User: The target is a STAS domain-containing protein from Phenylobacterium, and its site poses a charge problem. Arginines R42, R72, R73, R97 and R99 crowd together, with acids D38, D43, E47 and E70 among them. A binder has to answer both charges without setting like against like. The starting antibody has a heavy chain (HC) and a light chain (LC), each numbered sequentially.

Target sequence: MGWRKLSGAGHAVVEVEGCLDSANCPEFQAFLADAAADAAARDEQLEIDLTHLREISSHGLRALACAQHEARRIVLTCPAGRVREILTISRLDSVFRVRAPAIHFVGPSGSVPDLPTSGPVSLSPAGPAPVRAAEA

Starting antibody: VH: EVQLVESGGGLIQPGGSLRLSCAASGLTFSGYKTSWVRQAPGKGLEWVSVIYAKGETYYADSVKGRFTISRDNSKNTLYLQMNSLRAEDTAVYYCARSKNGRTSWGQGTLVTVSS VL: DIQMTQSPSSLSASVGDRVTITCQASQDIGEQLNWYQQKPGKAPKLLIYDADYLSTGVPSRFSGSGSGTDFTFTISSLQPEDIATYYCQQTYDEKKTFGQGTRLEIK

Here is the predicted structure of the unmutated complex.
Amino acid sequence: MGWRKLSGAGHAVVEVEGCLDSANCPEFQAFLADAAADAAARDEQLEIDLTHLREISSHGLRALACAQHEARRIVLTCPAGRVREILTISRLDSVFRVRAPAIHFVGPSGSVPDLPTSGPVSLSPAGPAPVRAAEA
Amino acid sequence: EVQLVESGGGLIQPGGSLRLSCAASGLTFSGYKTSWVRQAPGKGLEWVSVIYAKGETYYADSVKGRFTISRDNSKNTLYLQMNSLRAEDTAVYYCARSKNGRTSWGQGTLVTVSS
Amino acid sequence: DIQMTQSPSSLSASVGDRVTITCQASQDIGEQLNWYQQKPGKAPKLLIYDADYLSTGVPSRFSGSGSGTDFTFTISSLQPEDIATYYCQQTYDEKKTFGQGTRLEIK
């Protein structure tokens, strides 16, 4: 389980991998809030790259939702799959712009990722309210 | 109620210097990305320079080494020091401040570099 | 530097027409593209930020779309007050380059 911030070229990326659960989410939430505040001060988009995230708990969803309090220009990069379905069920895809990862040719494995259709569907800007956590 | 007001433009000969100022009311420059953008008469917009909240600066290649962007947070004022001016620097100069992807613009100040 | 190419460079249309302006980036810029309106003698006004978000107070007849390298700006029903020059700007890197502009006139 891990996350790291990459910076450069007028935007910032937080890469997340493994599982976001109740044990690691307080540190993740604090890290993400700091990254969002920095991106907001720089007037840059913050990309949160969930490509390698396998699982996300309600605490992980709350950490994502709380980042909006620091920055309004957040994009979630998330491939089709279980985490993407959870984002839809929780309605975080109405709060954030969600997009598929860029196409990347994987030469040694001999497989080529499917191309997206003629363009990803852009979500309209969310309304004002963040997604409330459905937890206890 | 938010206003950005540029000043310091005028007529100057090539090789001369000017300092542009942009005073803000109803908003702050502290903690935000702020920029200069210019427009030559009858031409399009050209980005000139930016200063980030932490003081990091960037310049268009056409002005790098001759122009210096700076900010005085105590006076809520953005500056552009322009040295070694050339005829091609003739333009209206706008200041801008960005917040959450949204940009507020001043009305511009004209700099004319001519013999 | 990231180069931004607008098409067309100018166009003429009638009130009520649908108007489309395109902007192409020389590299993938995600959605980090703004659209501005500039009327003669005035400062630019932000209409659309981050490709498709409408700025506060901008009429709903204005819209934007696209991601990556290809972007579109649309006026769904042209009004007389929309006479202006329109610019796209990439905001992806620190050198925030503009397109060359599209001059819109009413027939």

Where do the outcomes come from?

Expert: Both the structures and the rankings are computed by a structure prediction model; no experiment has checked them. The starting antibody is the first working design, and a variant replaces it only if it ranks higher.

User: Take HC Y52N/G101I first. What do the old residues do?

Expert: Y52, in CDR-H2, rests against target R42. G101, in CDR-H3, gives a backbone H-bond to target D43. The double variant is predicted to be very harmful, so the working design stays. The model finds no reliable placement for either new side chain. Asparagine lacks the aromatic ring that covers R42, which may be part of the loss.

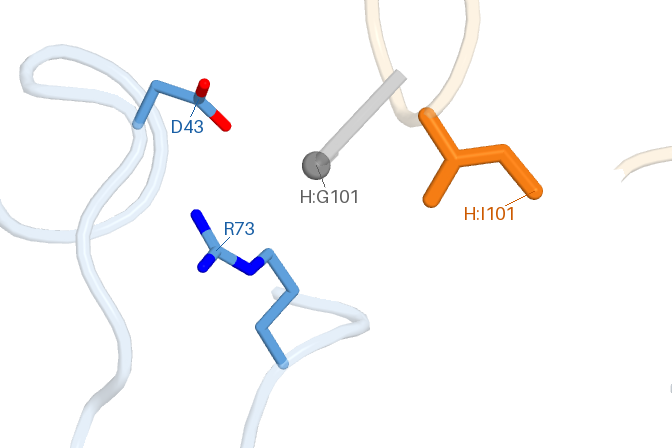
HC G101I, with the old residue gray, the new one orange and target D43 and R73 blue, laid onto the working design's pose. The close-ups each come from a single predicted structure, whose polar contacts are dashed; only those that persist from model to model count as bonds in the text.

User: And HC S98T/LC Y92T?

Expert: S98, in CDR-H3, H-bonds to target D43 and sits against it. Y92, in CDR-L3, lies on target H11. This variant is computed to be unfavorable and is set aside. Neither threonine is placed with confidence. Threonine keeps a hydroxyl at 98 but offers no aromatic surface to H11 at 92, a plausible cost.

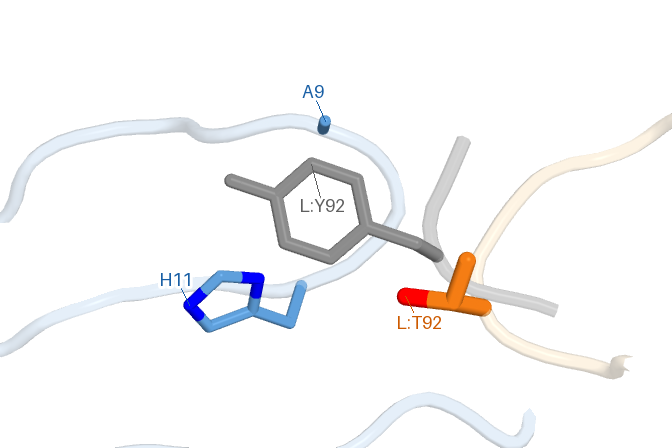
LC Y92T beside target A9 and H11.

User: What about HC N100Q/LC Q32Y?

Expert: N100, in CDR-H3, makes a backbone H-bond to target D43, and its side chain lies on R72. Q32, in CDR-L1, contacts target Q45. The pair ranks lower than the working design, which is kept. Its contacts can't be read reliably. Both new side chains are larger, so crowding is one possibility.

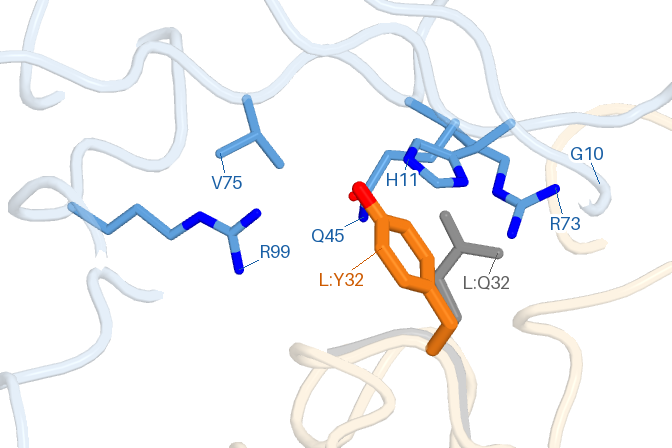
LC Q32Y near target G10, H11, Q45, R73, V75 and R99, laid onto the working design's pose.

User: Now LC E31Q/D50E.

Expert: E31, in CDR-L1, forms salt bridges with target R97 and R99. D50, in CDR-L2, pairs with R73 and gives a backbone H-bond to R97. The predicted effect is neutral, so the working design does not change. Q31 still H-bonds to R97 but loses its salt bridges, while E50 keeps both of D50's interactions. The pose shifts: LC D28 gains a salt bridge with R99, and HC K33 loses one with D43. The new acid contact at R99 may offset the charge lost at 31.

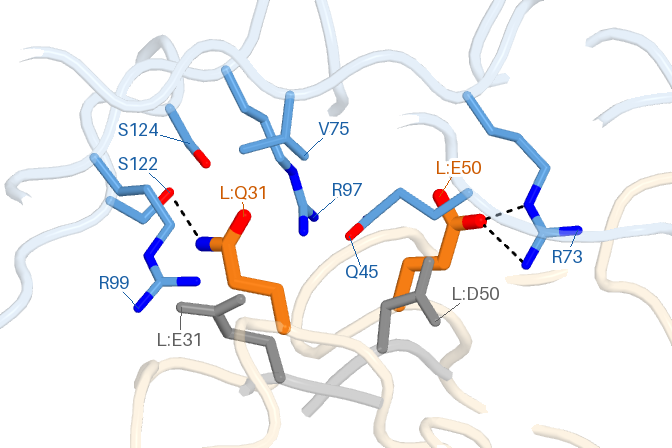
LC E31Q/D50E among target residues including Q45, R73, R97 and R99.

User: HC G101K/LC T91P?

Expert: G101 is the CDR-H3 glycine with the backbone H-bond to target D43. T91, in CDR-L3, only grazes G10 and R73. This is a poorer predicted binder and is not carried forward. Neither new residue has a dependable position. Lysine's charge could in principle suit D43, yet the variant still loses; like isoleucine, it adds bulk where glycine has none.

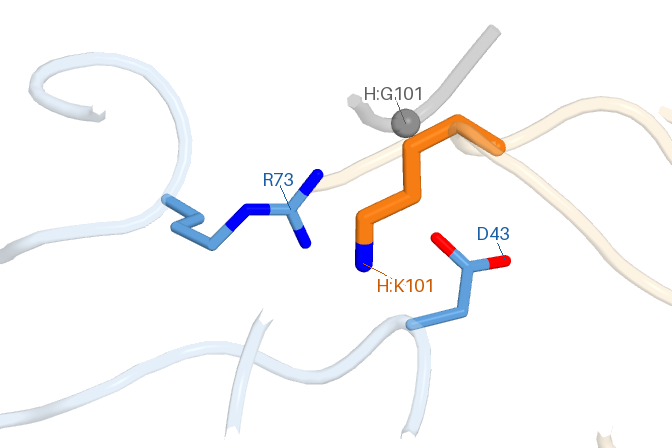
HC G101K beside target D43 and R73.

User: HC E56K/LC Y92W?

Expert: E56, in CDR-H2, forms a salt bridge with target R42, and Y92 covers H11. The predicted effect is strongly negative, and the working design stands. The new contacts are unresolved. K56 would set a positive charge near R42, a likely source of repulsion, though W92 may contribute too.

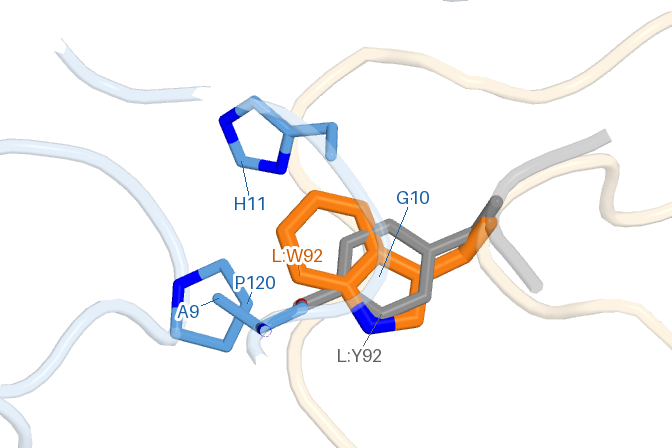
LC Y92W near target A9, G10, H11 and P120.

User: HC Y52Q/E56W?

Expert: Both residues serve target R42: Y52 by contact, E56 by salt bridge. Together the changes are computed to be highly unfavorable and are dropped. No trustworthy pose emerges. The variant moves the aromatic ring to 56 and removes the acid, so R42 probably loses its charge partner there.

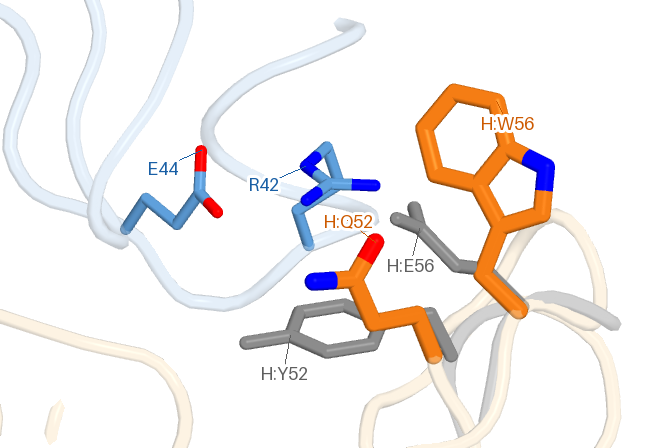
HC Y52Q/E56W near target R42 and E44, laid onto the working design's pose.

User: HC E56G/S98D?

Expert: E56 again pairs with target R42, while S98 H-bonds to D43. The variant is predicted to be harmful, and the working design is retained. Neither replacement settles into a clear position. D98 would bring a negative charge toward the acid D43, and glycine gives R42 no charge at all; either could hurt.

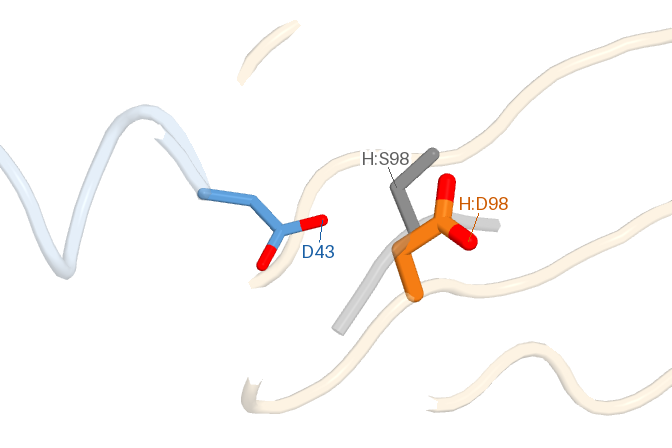
HC S98D facing target D43.

User: LC D50Y/Y53R?

Expert: D50 holds target R73 by a salt bridge and R97 by a backbone H-bond. Y53, also in CDR-L2, just brushes R97. This variant ranks far lower and goes no further. Its interface is not modelled with confidence. An acid disappears and an arginine arrives in a region already rich in arginine, so charge repulsion is a reasonable suspicion.

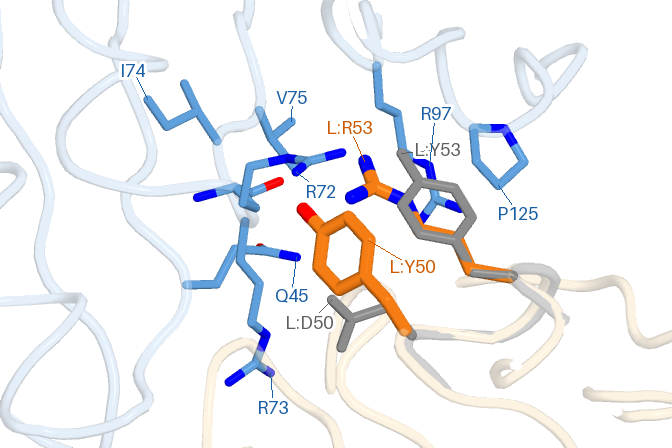
LC D50Y/Y53R near target residues including Q45, R72, R73 and R97, laid onto the working design's pose.

User: HC E56Y/LC D50E?

Expert: The old residues are the two acids paired with target R42 and R73. The combination is a much poorer predicted binder, and the working design remains. The contacts are again too uncertain to read. D50E is harmless when paired with LC E31Q, so suspicion falls on E56Y, which gives up the charge facing R42, but this pair alone can't prove it.

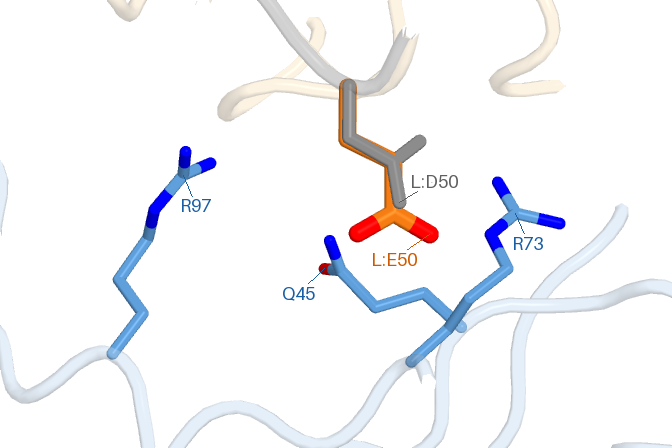
LC D50E near target Q45, R73 and R97, laid onto the working design's pose.

User: HC K33V/LC Q32H?

Expert: K33, in CDR-H1, has a salt bridge with target D43 and an H-bond to its backbone. Q32 touches Q45. The variant is predicted to be helpful and becomes the working design. V33 now sits against R42 and D43, and H32 reaches G10, H11 and Q45. As the pose shifts, three LC contacts go: E31 against R97, D50's backbone H-bond to R97, and Y92 against H11. Removing a positive charge close to R42 may outweigh the lost salt bridge, though the histidine could equally be responsible.

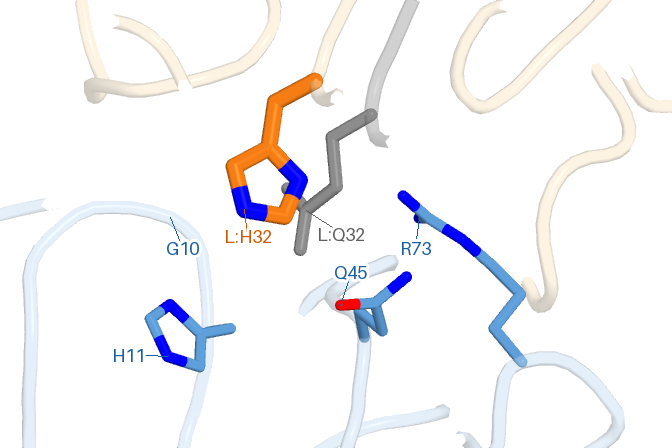
LC Q32H near target G10, H11, Q45 and R73.

User: With that as the reference, HC V33K/Y58D?

Expert: This restores lysine at 33, where valine lies against target R42 and D43. Y58, in CDR-H2, has no steady target contact. The double variant is computed to be very unfavorable, so V33 and Y58 stay. The model can't place the new side chains convincingly. The result agrees with a preference for an uncharged residue at 33, but Y58D may share the blame.

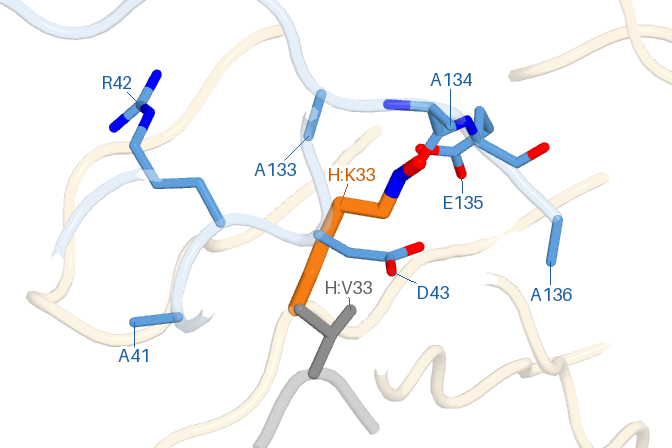
HC V33K near target residues including A41, R42 and D43.

User: HC G31D/Y32P?

Expert: Both are in CDR-H1. G31 skims target A41, and Y32 makes no lasting contact. The variant is predicted to be harmless, no better and no worse, so it isn't adopted. The pose moves, but neither D31 nor P32 holds a steady target contact. With so little to lose at either position, a flat result is unsurprising.

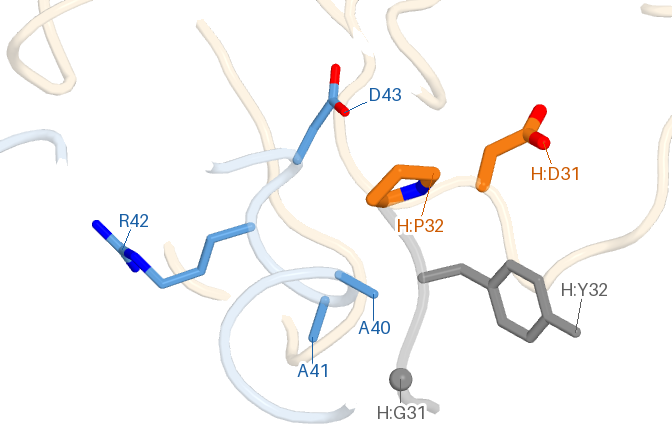
HC G31D/Y32P near target A40, A41, R42 and D43.

User: HC K54R/LC G30K?

Expert: K54, in CDR-H2, comes only faintly near target D38; G30, in CDR-L1, has no steady contact. The predicted effect is positive, and both mutations enter the working design. R54 forms a salt bridge with D38 and lies on A41, while K30 lightly meets H11. Elsewhere HC A53 gains a backbone-to-backbone H-bond with A41, HC K99 gains a backbone H-bond to D43, and LC H32 leaves G10. The new charge pair at D38 is the likeliest reason, with K30's share unknown.

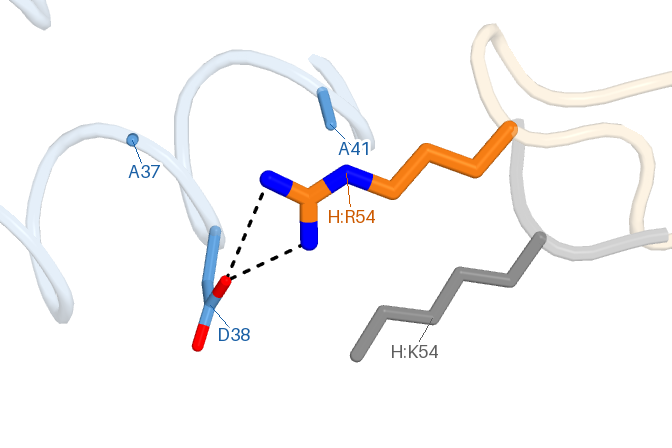
HC K54R near target A37, D38 and A41.

User: HC Y52R/R54K?

Expert: Y52 covers target R42, and R54 pairs with D38. The variant ranks far lower and is rejected. No firm contacts can be assigned. R52 would put like charge near R42, while K54 gives back the arginine just gained; the two effects can't be separated.

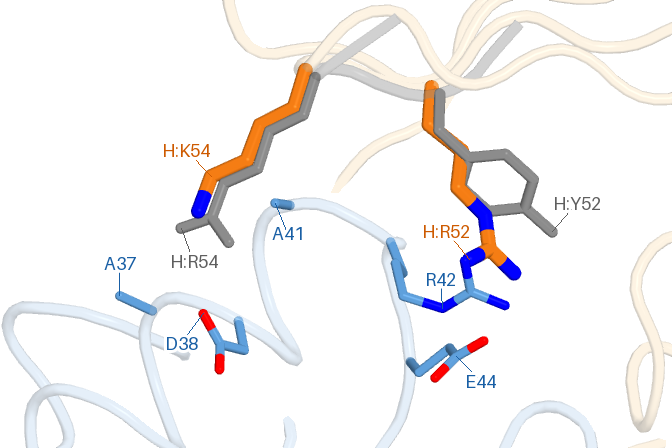
HC Y52R/R54K near target A37, D38, A41, R42 and E44, laid onto the working design's pose.

User: LC Y53S/K95P?

Expert: Y53 now H-bonds to target R97 and lies against it. K95, in CDR-L3, has no steady contact. The variant is a better predicted binder and becomes the working design. S53 merely skims R97, and P95 touches nothing steadily. The pose shifts: LC K30 gains an H-bond to H11 and rests on it, and HC N100 swaps R72 for E70. HC K99 loses its backbone H-bond to D43, and LC H32 loses Q45. These mixed contacts don't clearly explain the gain.

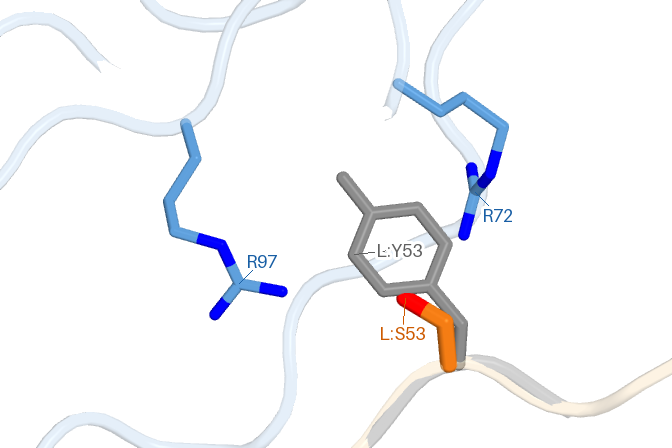
LC Y53S near target R72 and R97, with the old binder laid onto the new pose.

User: LC Y49W/E94S?

Expert: Y49, a framework residue, lies on target R73. E94, in CDR-L3, forms a salt bridge with R42. The variant is computed to be unfavorable, and the working design holds. W49 hardly meets R73, and S94 has no steady contact. H32 regains Q45 but loses H11, and D50 loses its contact with Q45. The missing acid opposite R42 is a plausible cause, alongside the weaker contact at 49.

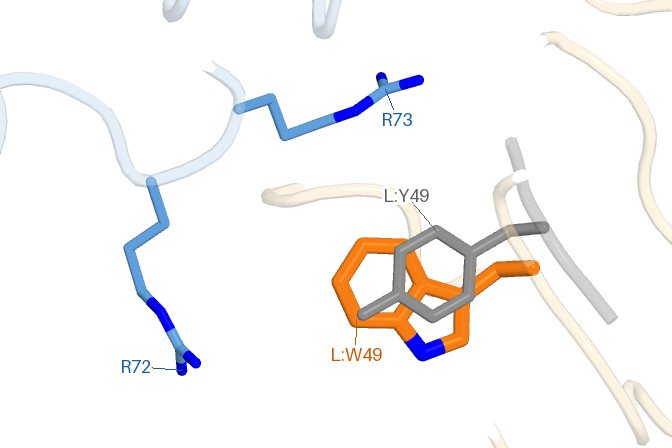
LC Y49W near target R72 and R73.

User: Which design is best overall, then?

Expert: The one carrying HC K33V/K54R and LC G30K/Q32H/Y53S/K95P. It ranks far higher than the starting antibody, with moderate confidence in its predicted interface.

Best design: VH: EVQLVESGGGLIQPGGSLRLSCAASGLTFSGYVTSWVRQAPGKGLEWVSVIYARGETYYADSVKGRFTISRDNSKNTLYLQMNSLRAEDTAVYYCARSKNGRTSWGQGTLVTVSS VL: DIQMTQSPSSLSASVGDRVTITCQASQDIKEHLNWYQQKPGKAPKLLIYDADSLSTGVPSRFSGSGSGTDFTFTISSLQPEDIATYYCQQTYDEPKTFGQGTRLEIK

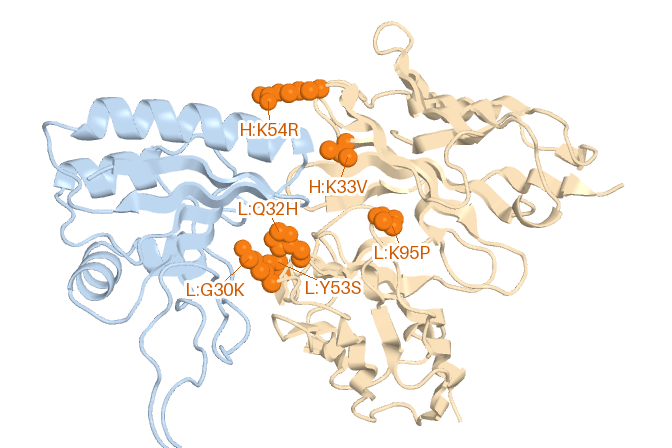
The whole complex, with the target pale blue, the binder pale orange and the side chains that differ from the start as orange spheres.

User: What does this target want from a binder?

Expert: The predictions favor matching each charge locally. Around target R42, they favor an aromatic at HC 52 and acids at HC 56 and LC 94. Asparagine, glutamine and arginine at 52 all sit in losing variants, as do lysine, tryptophan, glycine and tyrosine at 56, though always with a second mutation. HC 33 seems to prefer small, apolar valine to lysine.

Target D43 is met by CDR-H3: serine at 98, and backbone H-bonds from N100 and G101. Threonine or aspartate at 98, glutamine at 100, and isoleucine or lysine at 101 all appear in poorer predicted binders. Keep this loop compact, and keep acids away from D43. Near D38, arginine at HC 54 looks useful.

On the light chain, acids at 31, 50 and 52 answer R97, R99 and R73. Glutamate can probably stand in for aspartate at 50; tyrosine there is doubtful. Histidine at 32 and tyrosine at 92 suit H11, and serine is accepted at 53, where arginine is a risk. Lysine at 30 can reach H11 and E47, but it also sits close to R99.

Above all, avoid adding positive charge beside the arginines or removing the acids that face them. Since most mutations were tried in pairs, single mutations would be the way to test each of these lessons.